The starting design was a 63-residue minibinder with three helices, modelled against DndE, a DNA sulfur modification protein from Bacillota. Its third helix made most of the interface, with the other two contributing at either side.

Target sequence: MRVVFRLKTSKKTEQIFKELESRTHLKPFTLVKHAIAWSVKEDTSVADFKSDSLGLELNRQTITGDYDIYFKVLIEQVENRQINEDDYFPFFVKAHIDRGALILLDMYNHAGSLDRYIKQTLGVGDTV

Starting design: MFNRKKVVKKALKKAKKKVKNPELRKLLDKMEKKLDEKGVDIDKDDDFLGKFIAIYLPLMDKI

A model of the two together, with the target as the first chain:
């Protein structure tokens, strides 16, 4: 293996993940998956999303693990095209993480607790 | 009392009804099987929850 794939999040994403980890005890490898999920749910391309790369360094195994193929399928659906590997990681994955972290923070703050966040997210409680 | 396993299992069944992608269907079947395994404490497996939510959220709007 010549390369371990890594990306750096934005500084804002790093700050968001530190805050959420403190409040929920969820680790960055879990929070990053929540962030991607919320970004993909927006159903709008991240092609024009801009963010710095001064934040948390994560490798591909930490971000997606064995689910990498499934995340690529989901991201290609949102972007409405096939995405080659060099663009998929790190560029599209990073952009979805950074946009998603913003949404995740808002969703958690709206819910007010981890249990309420899970209920709201999985559709078993009252809708907003 | 909030029960994550019950909530996740209900949401998983909803997602299985909507998914058409065979690889995603296989994944959902694996997750459901793991949810039912003896000795697995889903309430303490935060990575399982993160993986499920990442698949679930997009499915509920696009499928």

On helix 3, Ile53 lay against target His34 and Thr121, while Asp47, Asp61 and Lys62 formed salt bridges. The binder's N-terminal loop and helix 1 covered the area around target Ile118 and Leu122, and helix 2 met target Tyr67 and Tyr70.

Binding was never measured; all structures and outcomes here were computed. Each step was compared with the parent sequence, meaning the best design up to that point.

In step 1, L24F with G50S improved predicted binding. On helix 2, Leu24 had touched only target Tyr70, whereas Phe24 also reached target Val73 and Leu74, a nonpolar patch suited to a ring. On helix 3, Ser50 rested on target Thr30 and Lys33, which glycine had only grazed. Either substitution could have been responsible, and both were kept.

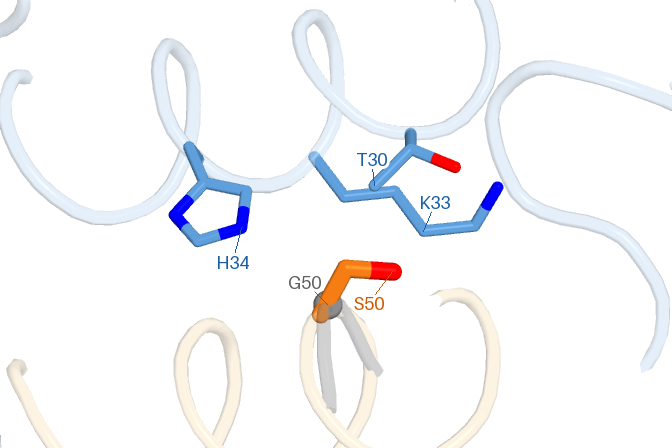
G50S beside target Thr30, Lys33 and His34, with the old residue in gray, the new in orange and the target's residues in blue. Dashes in these pictures mark polar contacts in a single prediction; the description keeps to bonds found in a majority of the models.

Step 2 introduced Y56R and L57I on helix 3; relative to the parent sequence, predicted binding deteriorated sharply. Arg56 retained tyrosine's packing and hydrogen bond to the backbone at target Leu122, and Ile57 retained leucine's contacts with target Ala37, Trp38, Lys41 and Thr121. These contacts did not explain the loss, and the pair was dropped.

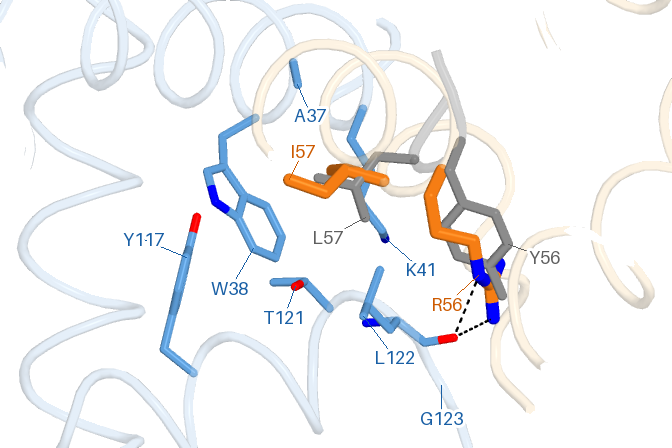
Y56R and L57I near target Trp38, Lys41, Thr121 and Leu122.

The K10I and K51T variant of step 3 was predicted to be about as good a binder as the parent sequence. Position 10 on helix 1 still touched target Val124. On helix 3, the shorter Thr51 held target Tyr67 but lost target Lys33, perhaps offset by a new hydrogen bond from Ser50 to target His34. Neither substitution was kept.

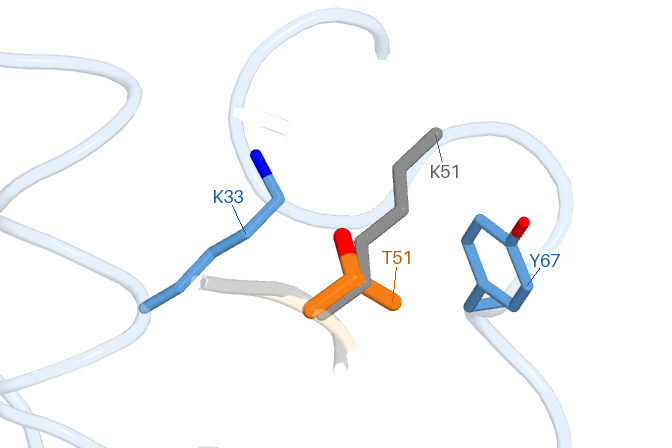
K51T with target Lys33 and Tyr67.

In step 4, A11M rendered the modelled binder less sticky and was discarded. Both side chains met target Leu122 from helix 1, but with methionine, binder Tyr56 lost its hydrogen bond there and Lys10 left target Val124. The extra bulk may have displaced its neighbours.

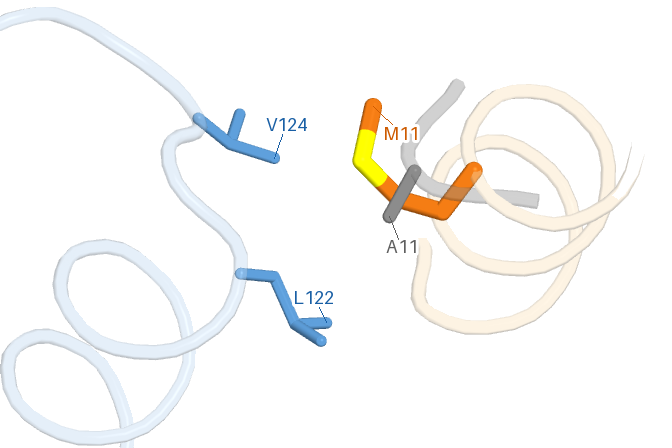
A11M with target Leu122 and Val124.

In step 5, L27S with K51R greatly weakened predicted binding, and the pair was dropped. Leu27 on helix 2 had covered target Tyr67 and Tyr70, and Lys51 had lain against target Lys33 and Tyr67. The variant could not be placed reliably. Losing nonpolar cover for the tyrosines was a plausible cause, though the arginine could have contributed.

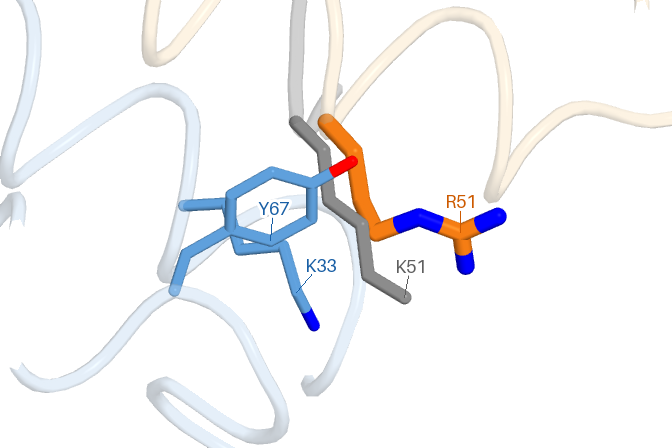
K51R with target Lys33 and Tyr67.

Step 6 introduced I53K; predicted binding deteriorated severely, so isoleucine stayed. It had sat against target Thr121 in the middle of the interface, and with lysine no dependable bound arrangement emerged. Burying a charge in this largely nonpolar site was probably costly.

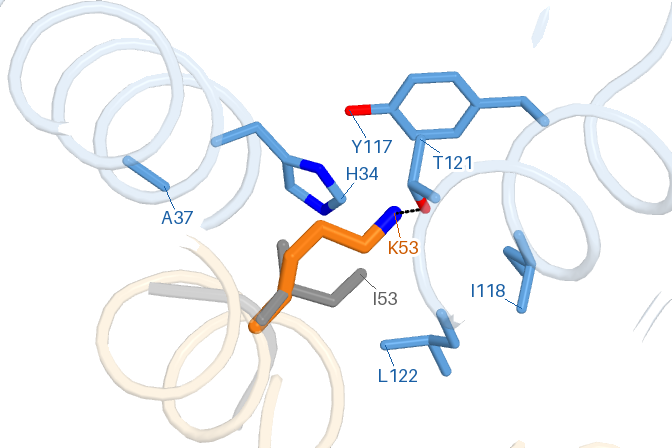
I53K among target His34, Ile118, Thr121 and Leu122.

The Y56L and L57F variant of step 7, set against the parent sequence, was a weaker binder in the prediction. Phe57 kept leucine's partners, but Leu56 scarcely reached target Leu122 and could not make tyrosine's hydrogen bond. Binder Phe52 also left that leucine. Thinner coverage there may have mattered, and neither substitution was kept.

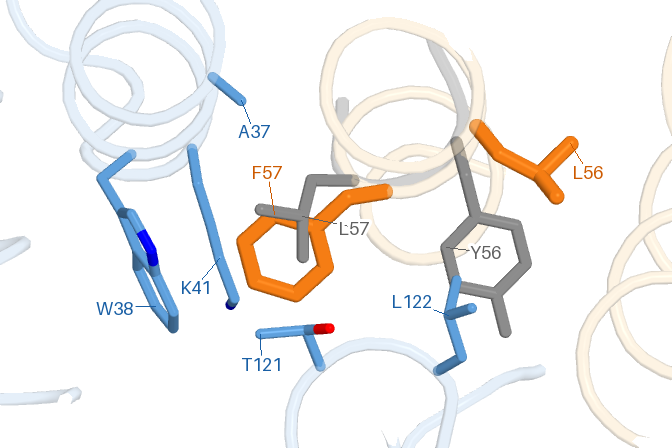
Y56L and L57F near target Ala37, Trp38, Lys41, Thr121 and Leu122.

In step 8, F2I with E23F made the modelled binder stickier. In the N-terminal loop, Ile2 kept the contacts with target Asp115, Ile118 and Lys119, and its backbone gained a hydrogen bond to that aspartate. On helix 2, Glu23 had only brushed target Tyr70, while Phe23 lay across target Ile69, Tyr70 and Val73, a surface likely to prefer a ring to a carboxylate. Both were carried forward, with their separate effects unknown.

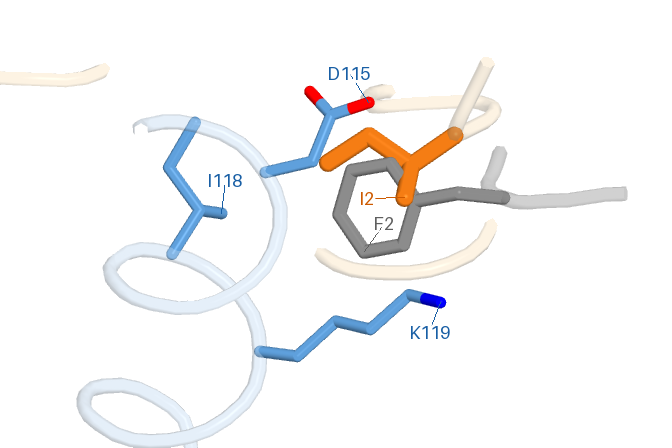
F2I with target Asp115, Ile118 and Lys119.

In step 9, L57I alone had essentially no effect on predicted binding and was not adopted. Either isomer fitted against target Ala37, Trp38, Lys41 and Thr121. This pointed to Y56R as the problem in step 2, although the parent sequence had since changed.

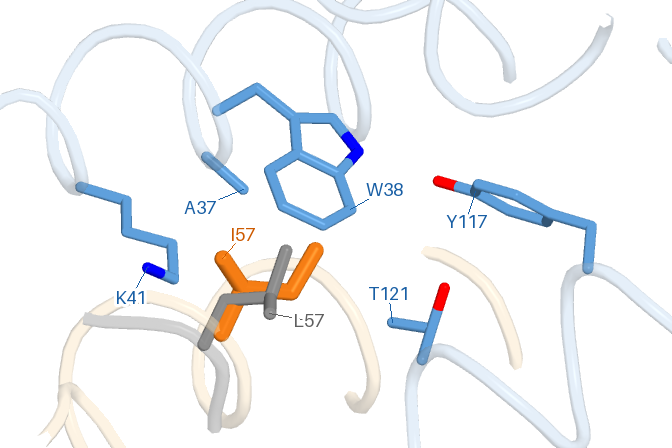
L57I among target Ala37, Trp38, Lys41 and Thr121.

Step 10 introduced I53S; predicted binding fell far below that of the parent sequence, and the substitution was discarded. Ile53 had contacted target His34, Thr121 and Leu122, but the serine variant had no trustworthy placement. Together with the lysine result, this suggested a need for nonpolar bulk here.

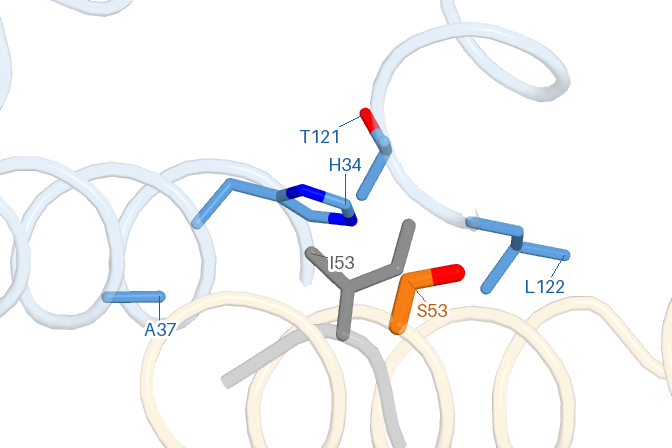
I53S among target His34, Ala37, Thr121 and Leu122.

The K14F and I55V variant of step 11 was computed to be roughly equivalent to the parent sequence, which was retained. Lys14 on helix 1 had hydrogen-bonded to the backbone of target Gly123, whereas Phe14 found no lasting partner. On helix 3, Val55 only skimmed target Leu74, much as isoleucine had. Neither original side chain seemed to contribute much.

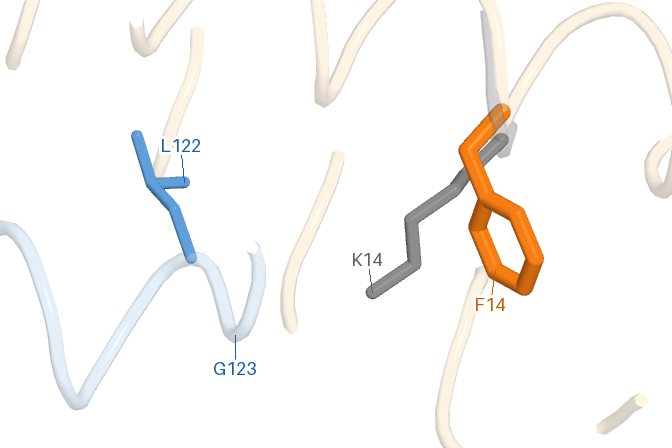
K14F near target Leu122 and Gly123.

In step 12, F23R with D47N left the modelled binder less sticky, and both were dropped. Arg23 held target Tyr70 but gave up target Ile69 and Val73. On helix 3, neutral Asn47 lost the salt bridge to target Lys33. Either loss could have accounted for the decline.

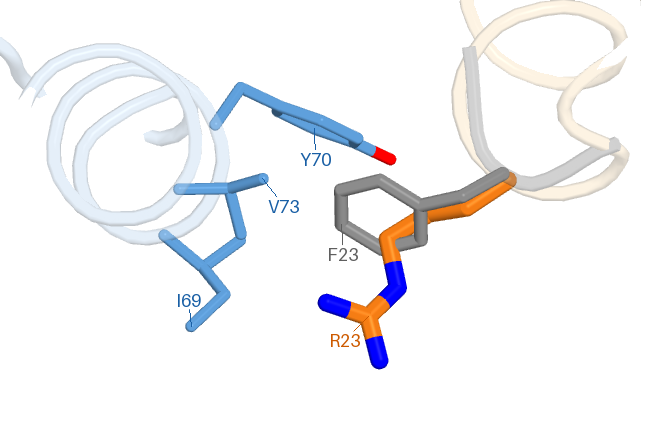
F23R with target Ile69, Tyr70 and Val73.

In step 13, P58I improved predicted binding and was kept. Ile58 preserved proline's contacts with target Val40 and Leu74 and added target Ala37, while binder Asp47 gained a hydrogen bond to target Thr30. Isoleucine probably filled the nonpolar site better, and restoring a backbone NH may have steadied helix 3.

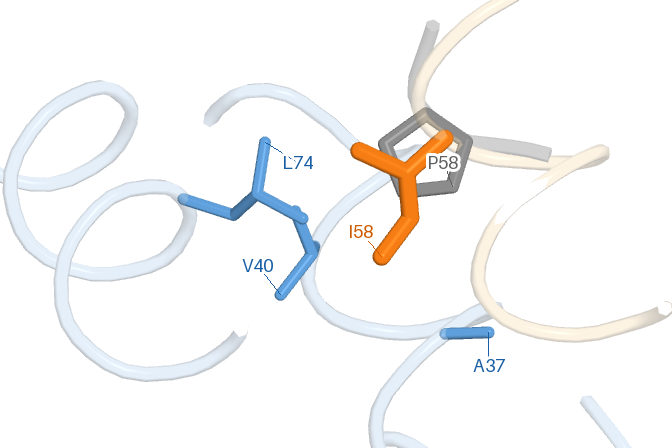
P58I with target Ala37, Val40 and Leu74.

Step 14 introduced I55F; relative to the parent sequence, predicted binding improved. Ile55 had by then settled against target Phe71 alone, whereas Phe55 also reached target Tyr67, Tyr70 and Leu74. The ring apparently spanned an aromatic patch that isoleucine and valine were too small to cover, and it was carried forward.

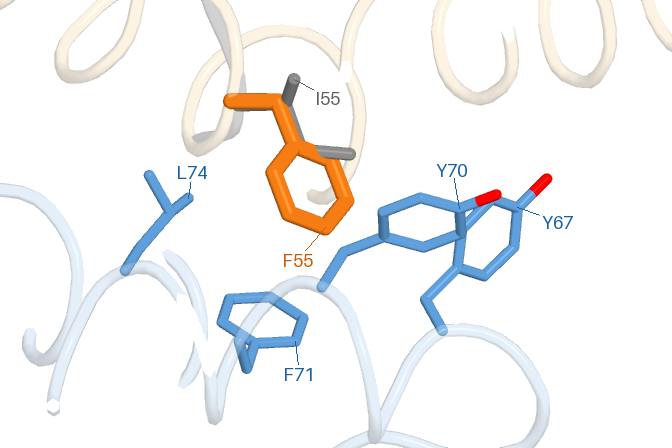
I55F among target Tyr67, Tyr70, Phe71 and Leu74.

The M1G and I63Q variant of step 15 was predicted to be a stronger binder and became the parent sequence. At the binder's two ends, position 1 only grazed target Asp115 before and after, and position 63 had no persistent partner. Elsewhere, Phe24 gained target Gln77 and Lys30 lost a salt bridge to target Asp66. The contacts offered no clear explanation.

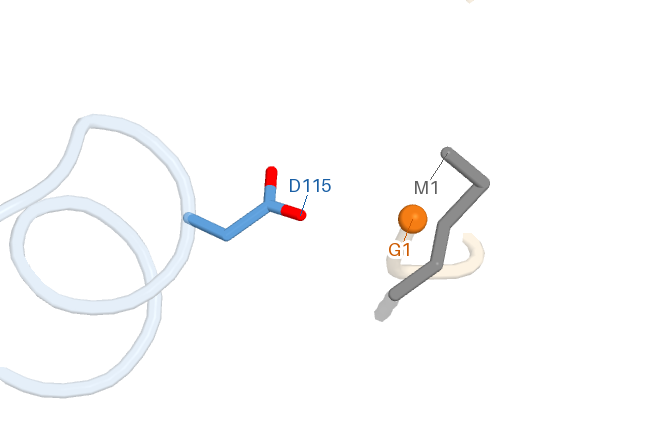
M1G near target Asp115.

In step 16, M31F with Y56H made the modelled binder no more or less sticky, and neither was kept. Position 31 still met target Tyr67, and position 56 still met target Leu122. Histidine's apparent tolerance, compared with arginine and leucine, hinted that a ring suited position 56, though none of these was tested alone.

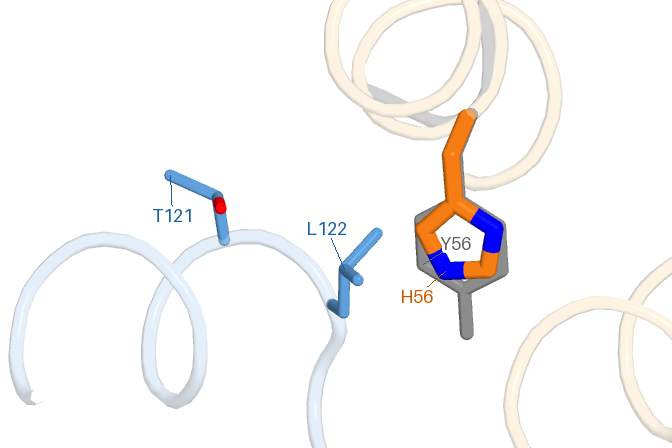
Y56H with target Thr121 and Leu122.

The best design came from step 15 and carried M1G, F2I, E23F, L24F, G50S, I55F, P58I and I63Q. It was predicted to bind far better than the starting design, with a confidently modelled interface.

Final design: GINRKKVVKKALKKAKKKVKNPFFRKLLDKMEKKLDEKGVDIDKDDDFLSKFIAFYLILMDKQ

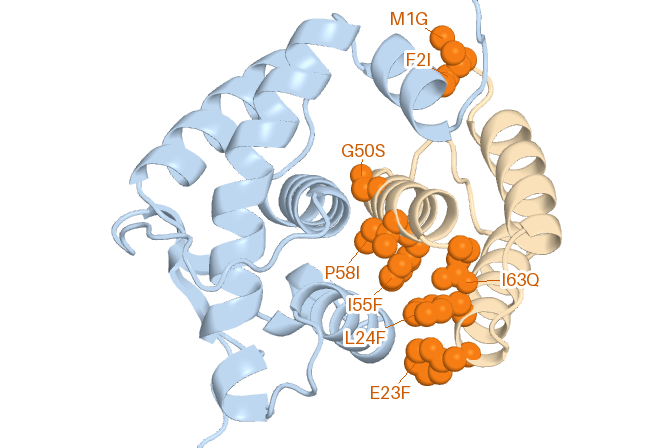
The final complex, with the target in pale blue, the binder in pale orange and side chains that differ from the start as orange spheres.

Overall, the predictions favored a nonpolar face on binder helix 3, with isoleucine at 53 and 58, phenylalanine at 55, leucine or isoleucine at 57 and probably a ring at 56. Around it, Asp47, Asp61 and Lys62 paired with target Lys33, Lys41 and Asp43, respectively. On helix 2, they favored Phe23, Phe24 and Leu27 over the target surface from Tyr67 to Leu74, though that evidence came from paired substitutions. They disfavored polar or charged residues at binder position 53 and methionine in place of the small Ala11. Less certainly, they argued against arginine or leucine at 56, polar residues at 23 or 27, and removing the charge at 47.